# A minibinder on the sheet and helices of an SRPBCC protein

The surface our binder covered was a largely hydrophobic face of an SRPBCC family protein from Paracoccaceae. Part of it was a β-sheet lined with nonpolar side chains, and part was a leucine-rich helical stretch beside the sheet, with arginines and lysines around the edges.

Here is the target: MKFSNRVDVALPADQLFEQLTDIPALERAAMKKGVVMHRLDSLPEKGAGMSWDVGFRLRGKPRQMIVDVARYEAPARIDYCGTSSGFELTLVLEFTALAPRRSRMATLLEIKPRTLGGRLLLQSARLGRANLDRRYDERIKSFLRDLESRAA

And here is the 72-residue minibinder we started from: SIPFDFDDPDFRRRMYRYFRRTFLRLLPEEGPDDPEELRRHLDEFYDAWDIFSSGGYADEIFIFSDIHFGLL

The two are predicted to dock like this:
Amino acid sequence: MKFSNRVDVALPADQLFEQLTDIPALERAAMKKGVVMHRLDSLPEKGAGMSWDVGFRLRGKPRQMIVDVARYEAPARIDYCGTSSGFELTLVLEFTALAPRRSRMATLLEIKPRTLGGRLLLQSARLGRANLDRRYDERIKSFLRDLESRAA
Amino acid sequence: SIPFDFDDPDFRRRMYRYFRRTFLRLLPEEGPDDPEELRRHLDEFYDAWDIFSSGGYADEIFIFSDIHFGLL
């Protein structure tokens, strides 16, 4: 199951990439929301092979995911992979300069089931596909509007 | 778009029948050959149904992007 969008952002492409890949800021924001992130790699710089053990709660239940950076091509692209008990996930972010202070972010979220329950859930969720597509697009746009306002 | 209304008993029953048929279609042609395997399959079914019928399936789908974008 795949979700994608493209959004034009009033920021330079390299600045947008840097803000979306600010690992210390992401870890701080996650901690404020009760997400526990434990770094698994020992790489000295940002790049492919960065990895985390991520713990969180979803509807009161504890969840765990292993997250890694599968591809890192600053300032144009980053690929995240996640593995949970029920799902295997991929998030691809691509950044294109449209003008000196304007860029486009393209996103692709792919979700693959790992269990029978995961298959059942994703196949049944397809009945509400249009609503899921709208929520994905709205979530990304809401984030980017907030990002633009902070950078101004 | 058609909203999912799990508070409507008729809608809930129709969706449960769909969910059960989909589950049966995903099972191996031969049924479970021991009680513990049957229990695991039933546990997976009811766990998935609880997520789906509570409206929480979108949260399960978008959790990975939400973590990345700080939208939890």

Every structure and every statement about binding that follows came from computation, and none from an experiment.

Binder helices 1 and 2 lay against the target's helical stretch from Leu116 to Leu127. Binder helix 3 ran across the sheet and reached target Tyr136, Arg139 and Phe143. Each mutant carried one mutation and was compared with the working design, meaning the best one up to that point.

## Helix 2 and the leucine-rich stretch

With F45W introduced, the predicted verdict for binding was severe impairment. Binder Phe45 had rested against target Leu120, whereas the tryptophan mutant could not be placed reliably on the target. The larger, two-ring side chain may simply have lacked room.

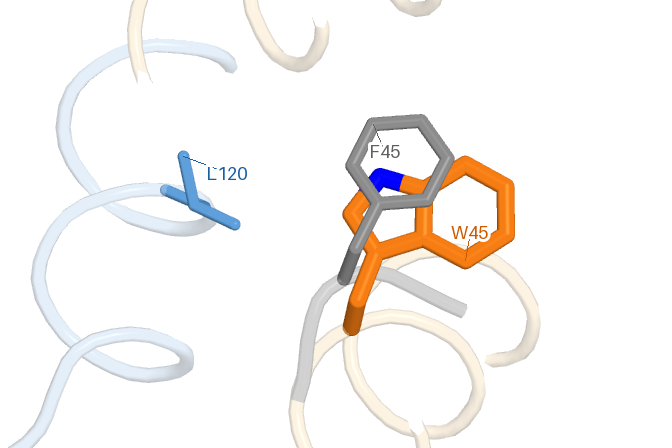
F45W beside target Leu120, with the old side chain in gray, the new one in orange and target residues in blue. Each close-up shows one of several predicted models, with close polar atoms joined by dashes; the discussion ignores those that don't recur across predictions.

A48K likely made the binder much looser than the working design. Binder Ala48, in helix 2, had sat against target Gly117 and Leu120, and with lysine there no dependable complex emerged. Alanine facing glycine lets two helices approach closely, an arrangement that a long, charged side chain would probably disrupt.

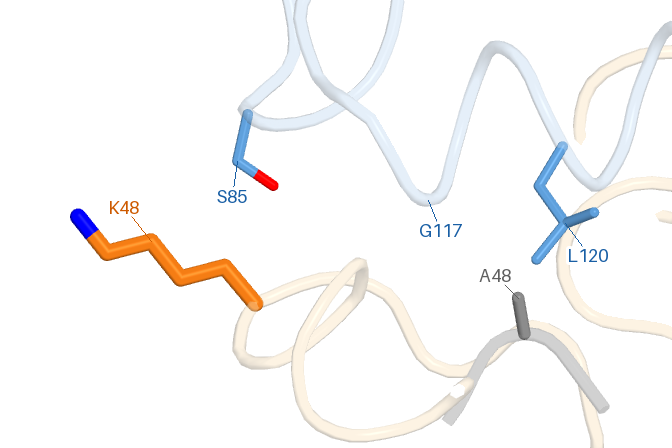
A48K laid onto the earlier design's pose, with target Ser85, Gly117 and Leu120.

When F52Y was engineered in, the target was predicted to find the binder a far looser partner. Binder Phe52 had touched target Leu121 and Ser124, but tyrosine kept only the serine. Binder Phe64 also lost target Thr90. Perhaps the added hydroxyl fitted poorly in this mostly nonpolar spot and displaced the ring.

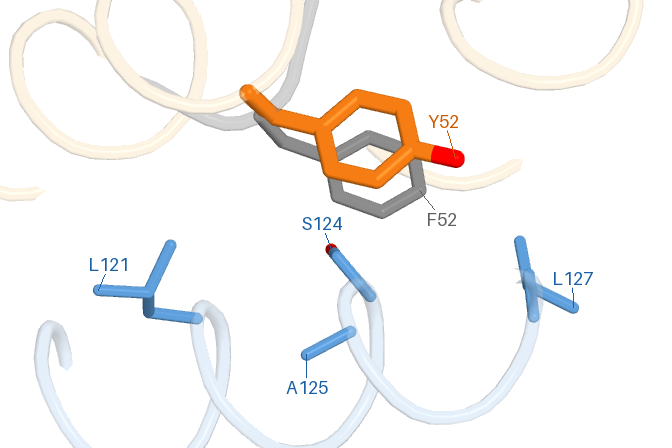
F52Y among target Leu121, Ser124, Ala125 and Leu127.

For the E44K mutant, the computed affinity declined steeply. Binder Glu44 had hydrogen-bonded to the backbone of target Leu116 and Gly117, and the mutant's position on the target was uncertain. A carboxylate can accept hydrogen bonds from the exposed amides at the start of a helix. Lysine cannot, which plausibly explained the loss.

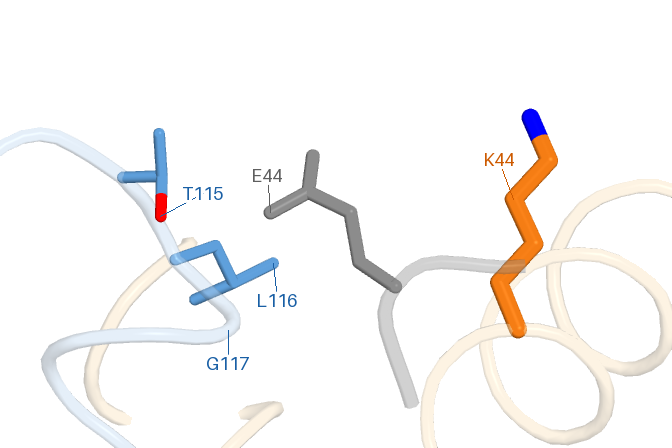
E44K laid onto the earlier design's pose, with target Thr115, Leu116 and Gly117.

Taken on its own, F45M appeared in the modelling to disfavor binding strongly. Methionine still touched target Leu120, as phenylalanine had, and binder Asp47 even gained a salt bridge to target Lys61, so the contacts did not explain the drop. Together with the tryptophan result, it suggested a need for phenylalanine's particular size and shape.

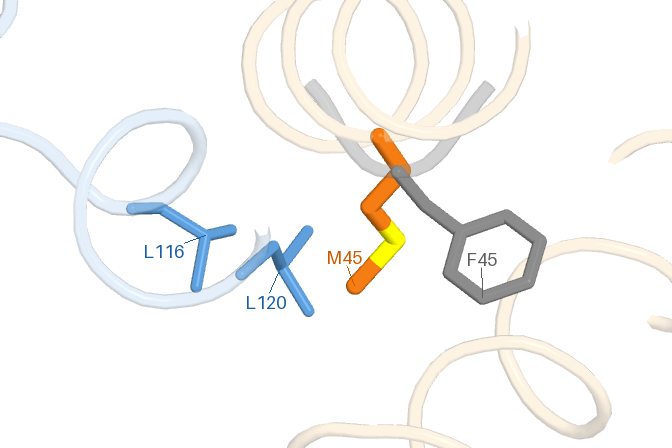
F45M with target Leu116 and Leu120.

## Helices 2 and 3 and the N-terminal loop

The predicted verdict on D66Y was essentially no change. In helix 3, binder Asp66 had formed a salt bridge with target Arg139; tyrosine made a hydrogen bond instead and still lay against the arginine. Binder Ser1 and Ile2 picked up target Ala130 and Leu127, respectively, while helix 3 lost contacts with target Leu121 and Gly82. The gains and losses may have cancelled, and Asp66 stayed.

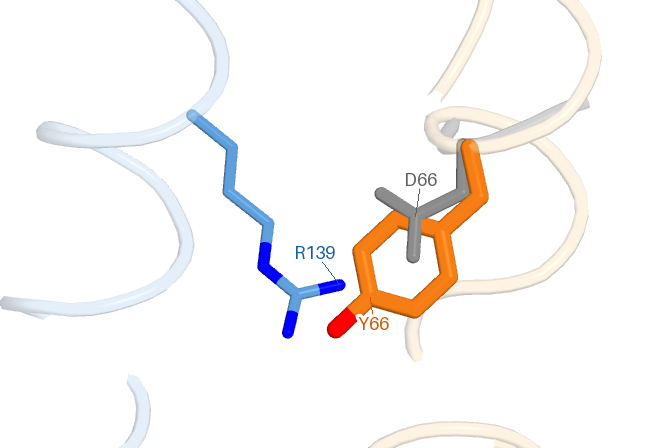
D66Y beside target Arg139.

H41Y likely made the binder tighter. Histidine and tyrosine at this helix 2 position both leaned on target Leu116, but the larger ring may have covered the leucine better. Binder Ile2 also gained packing and a backbone hydrogen bond with target Leu127, although those had appeared with D66Y too, without a net benefit. H41Y was carried into the working design.

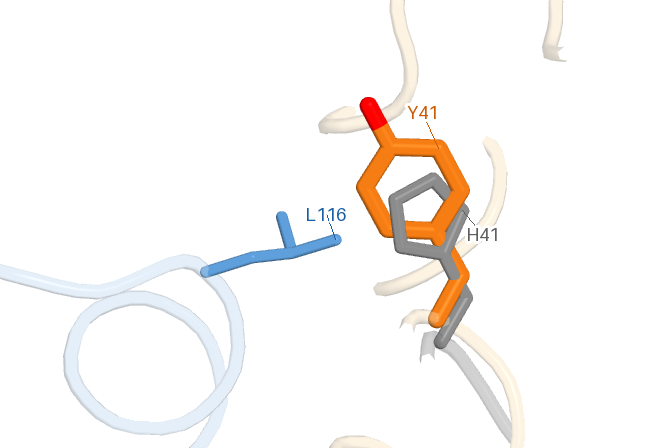
H41Y beside target Leu116.

With F52M built in, the target was expected to find a much looser partner. The binder's phenylalanine had bridged target Leu121 and Ser124, and the methionine mutant gave no trustworthy binding geometry. Being hydrophobic was apparently not enough here; a flexible chain may have been a poor substitute for a flat ring.

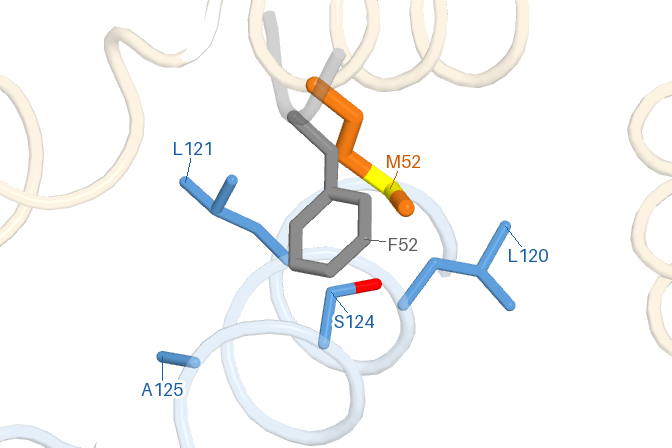
F52M among target Leu120, Leu121, Ser124 and Ala125.

For F4M, the predicted affinity held about steady. In the binder's N-terminal loop, methionine covered target Leu127 and Gly128 just as phenylalanine had. Binder Ala58 gained target Arg135, and binder Phe69 lost target Leu93. This loop position seemed less particular about shape than positions 45 and 52, and the working design kept Phe4.

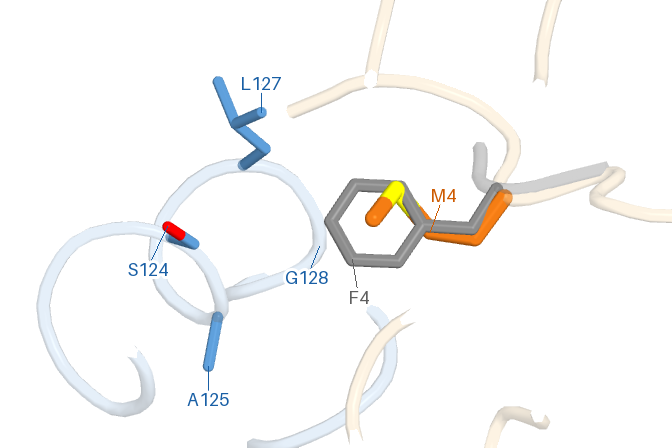
F4M with target Ser124, Ala125, Leu127 and Gly128.

By itself, H68I appeared roughly neutral for computed binding. Isoleucine in helix 3 met the same target residues as histidine, Tyr80 and Leu91, so either side chain could apparently fill this spot on the sheet. Binder Phe69 gained target Leu91, while binder Ile2 lost its hold on target Leu127. The mutation was not kept.

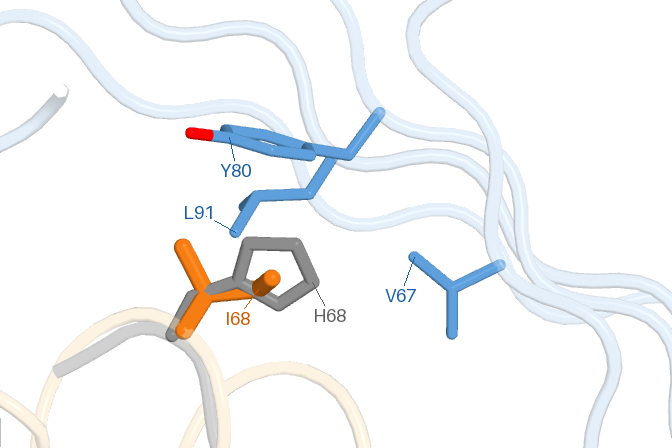
H68I with target Val67, Tyr80 and Leu91.

When I61Q was introduced, the modelled verdict was impairment. Binder Ile61 had nestled among target Phe3, Ile111 and Leu122, whereas glutamine only grazed target Leu58. Binder Glu60 lost its salt bridge to target Arg63, and binder Phe64 lost target Met65 and Thr90, despite a new bridge from binder Asp47 to target Lys61. A polar amide probably suited the oily pocket poorly, unsettling the neighboring part of helix 3.

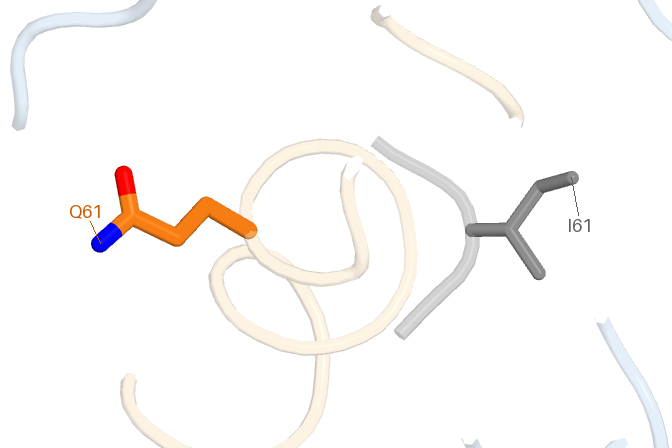
I61Q with the old binder laid onto the new pose and no target residue close enough to draw.

## Around target Leu116 and Leu121

Y41F likely made the binder far looser. Binder Tyr41 had lain on target Leu116, and without its hydroxyl no convincing complex was found. The contacts did not explain this, since the tyrosine showed no hydrogen bond to the target. Histidine and tyrosine both have a polar group, so this position may have needed one, perhaps facing solvent or the binder itself.

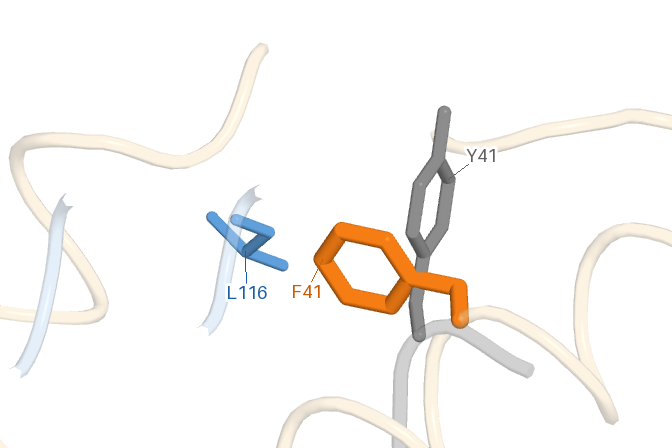
Y41F beside target Leu116.

With F52Q in place, the target was predicted to find the binder a much looser partner. Where binder Phe52 had packed against target Leu121 and Ser124, glutamine left the docking unresolved. Tyrosine, methionine and glutamine had now all scored poorly, suggesting that the site wanted a ring with no polar addition.

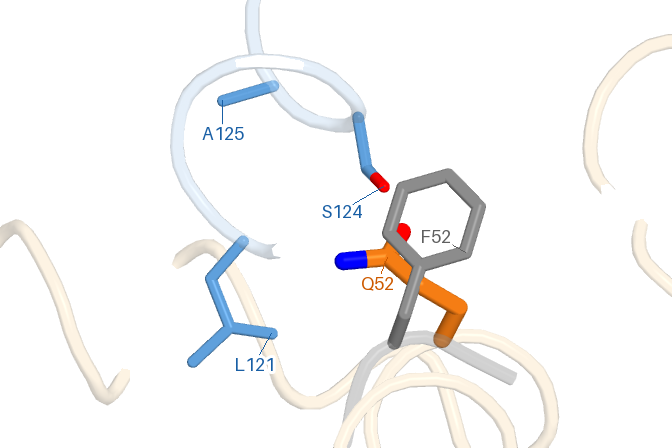
F52Q among target Leu121, Ser124 and Ala125.

For the L26F mutant, the expected affinity fell sharply. Binder Leu26, in helix 1, had fitted against target Leu116, Arg119 and Leu120, but the mutant had no well-defined placement. A rigid ring may have been too bulky for a niche that held a branched aliphatic side chain.

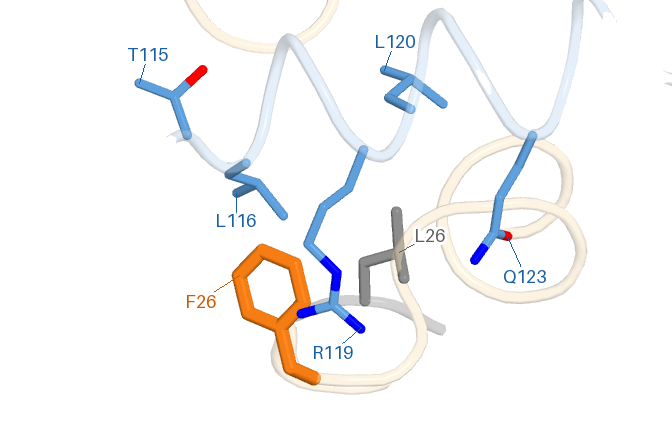
L26F laid onto the earlier design's pose, with target Thr115, Leu116, Arg119, Leu120 and Gln123.

## The sheet and its flanking helices

On its own, S65V appeared about neutral for predicted binding. Binder Ser65, in helix 3, had only brushed target Leu91, Leu109 and Tyr136. Valine packed against target Tyr136, Arg139 and Ile140, and binder Ile63 gained target Met65. Why the extra packing brought no clear benefit was not evident, and Ser65 remained.

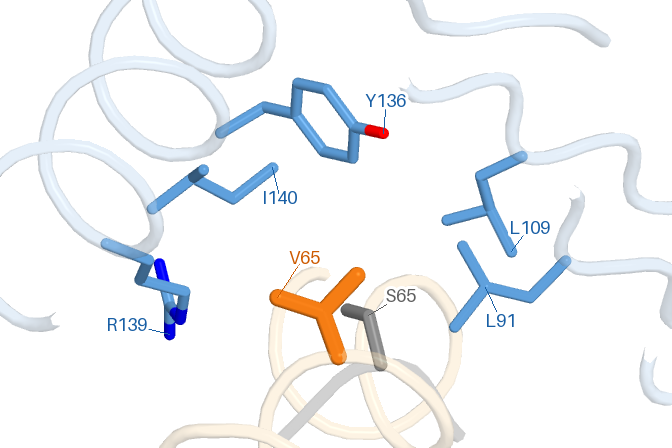
S65V among target Leu91, Leu109, Tyr136, Arg139 and Ile140.

For F23P, the computed verdict was major impairment. Binder Phe23 had covered target Leu116 and Leu120, and the proline mutant could not be docked with any certainty. Proline removes both the aromatic surface and a backbone amide hydrogen, so lost packing, a distorted helix 1, or both could have been responsible.

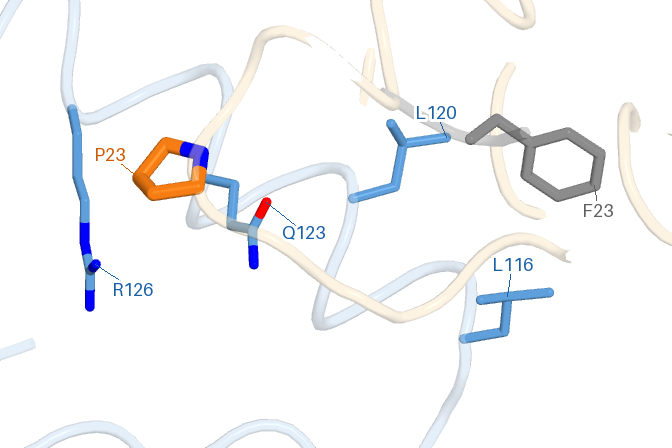
F23P laid onto the earlier design's pose, with target Leu116, Leu120, Gln123 and Arg126.

F64L likely made the binder tighter than the working design. On the sheet, leucine kept target Met65, Val67, Tyr80, Leu89, Thr90 and Leu91 but gave up Cys81, Gly82 and Leu109. Binder Ile63 gained target Met65, binder Ser65 packed against target Leu91, and binder His68 hydrogen-bonded to target Tyr80, though binder Phe69 lost target Leu93. The smaller side chain may have let helix 3 settle more comfortably. F64L joined H41Y in the working design.

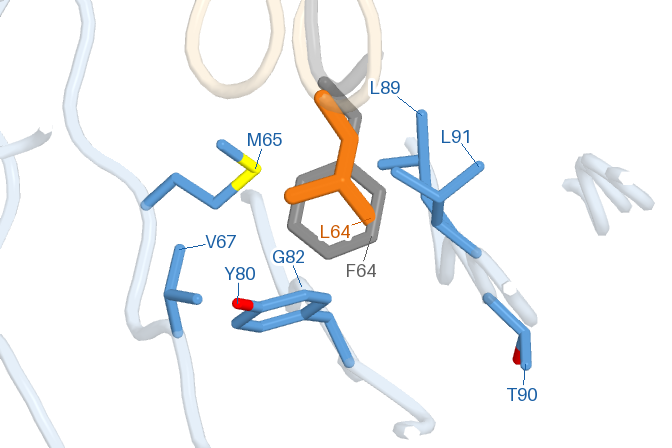
F64L among target Met65, Val67, Tyr80, Gly82, Leu89, Thr90 and Leu91.

When A48K was engineered into this updated design, the target was predicted to find it a far looser partner. Binder Ala48 had sat against target Gly117, and lysine again yielded no reliable complex. The mutations made elsewhere had apparently not relieved the close fit at this spot.

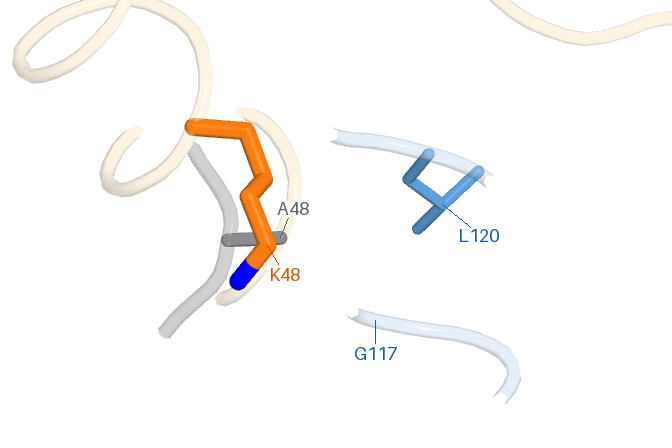
A48K with target Gly117 and Leu120.

## The interface as a whole

The best design overall carried H41Y and F64L. It was predicted to bind far better than the starting design, with a confidently modelled interface.

Its sequence was: SIPFDFDDPDFRRRMYRYFRRTFLRLLPEEGPDDPEELRRYLDEFYDAWDIFSSGGYADEIFILSDIHFGLL

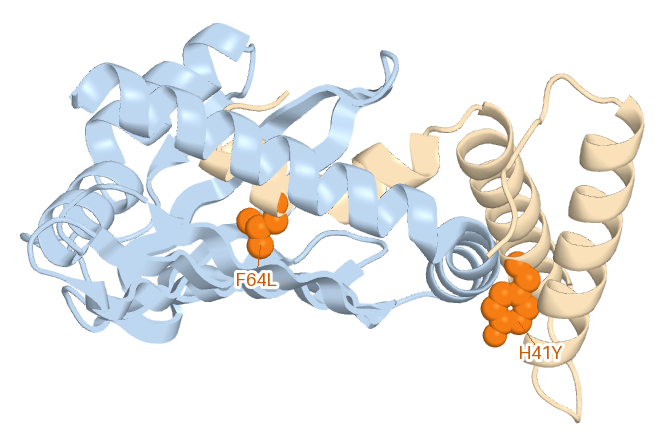
The whole final complex, with the target in pale blue, the binder in pale orange and the side chains that differ from the start as orange spheres.

So what did this target want? Along its helical stretch from Leu116 to Ser124, the predictions favored a closely fitted hydrophobic surface: binder phenylalanines at 23, 45 and 52, leucine at 26 and a small alanine at 48. They also favored Glu44 to accept hydrogen bonds from the target backbone, and tyrosine at 41, ahead of histidine and far ahead of phenylalanine.

On helix 3, they favored nonpolar Ile61 in the pocket formed by target Phe3, Ile111 and Leu122, and leucine over phenylalanine at binder position 64, against the sheet. Binder positions 4, 65, 66 and 68 each tolerated the one alternative tried.

The things to avoid, by these predictions, were lysine at binder positions 44 and 48, proline at 23, glutamine at 61 and extra bulk at 26. Even conservative replacements for Phe45 and Phe52 were costly, and throughout the modelled interface, fit seemed to matter more than the number of residues touched.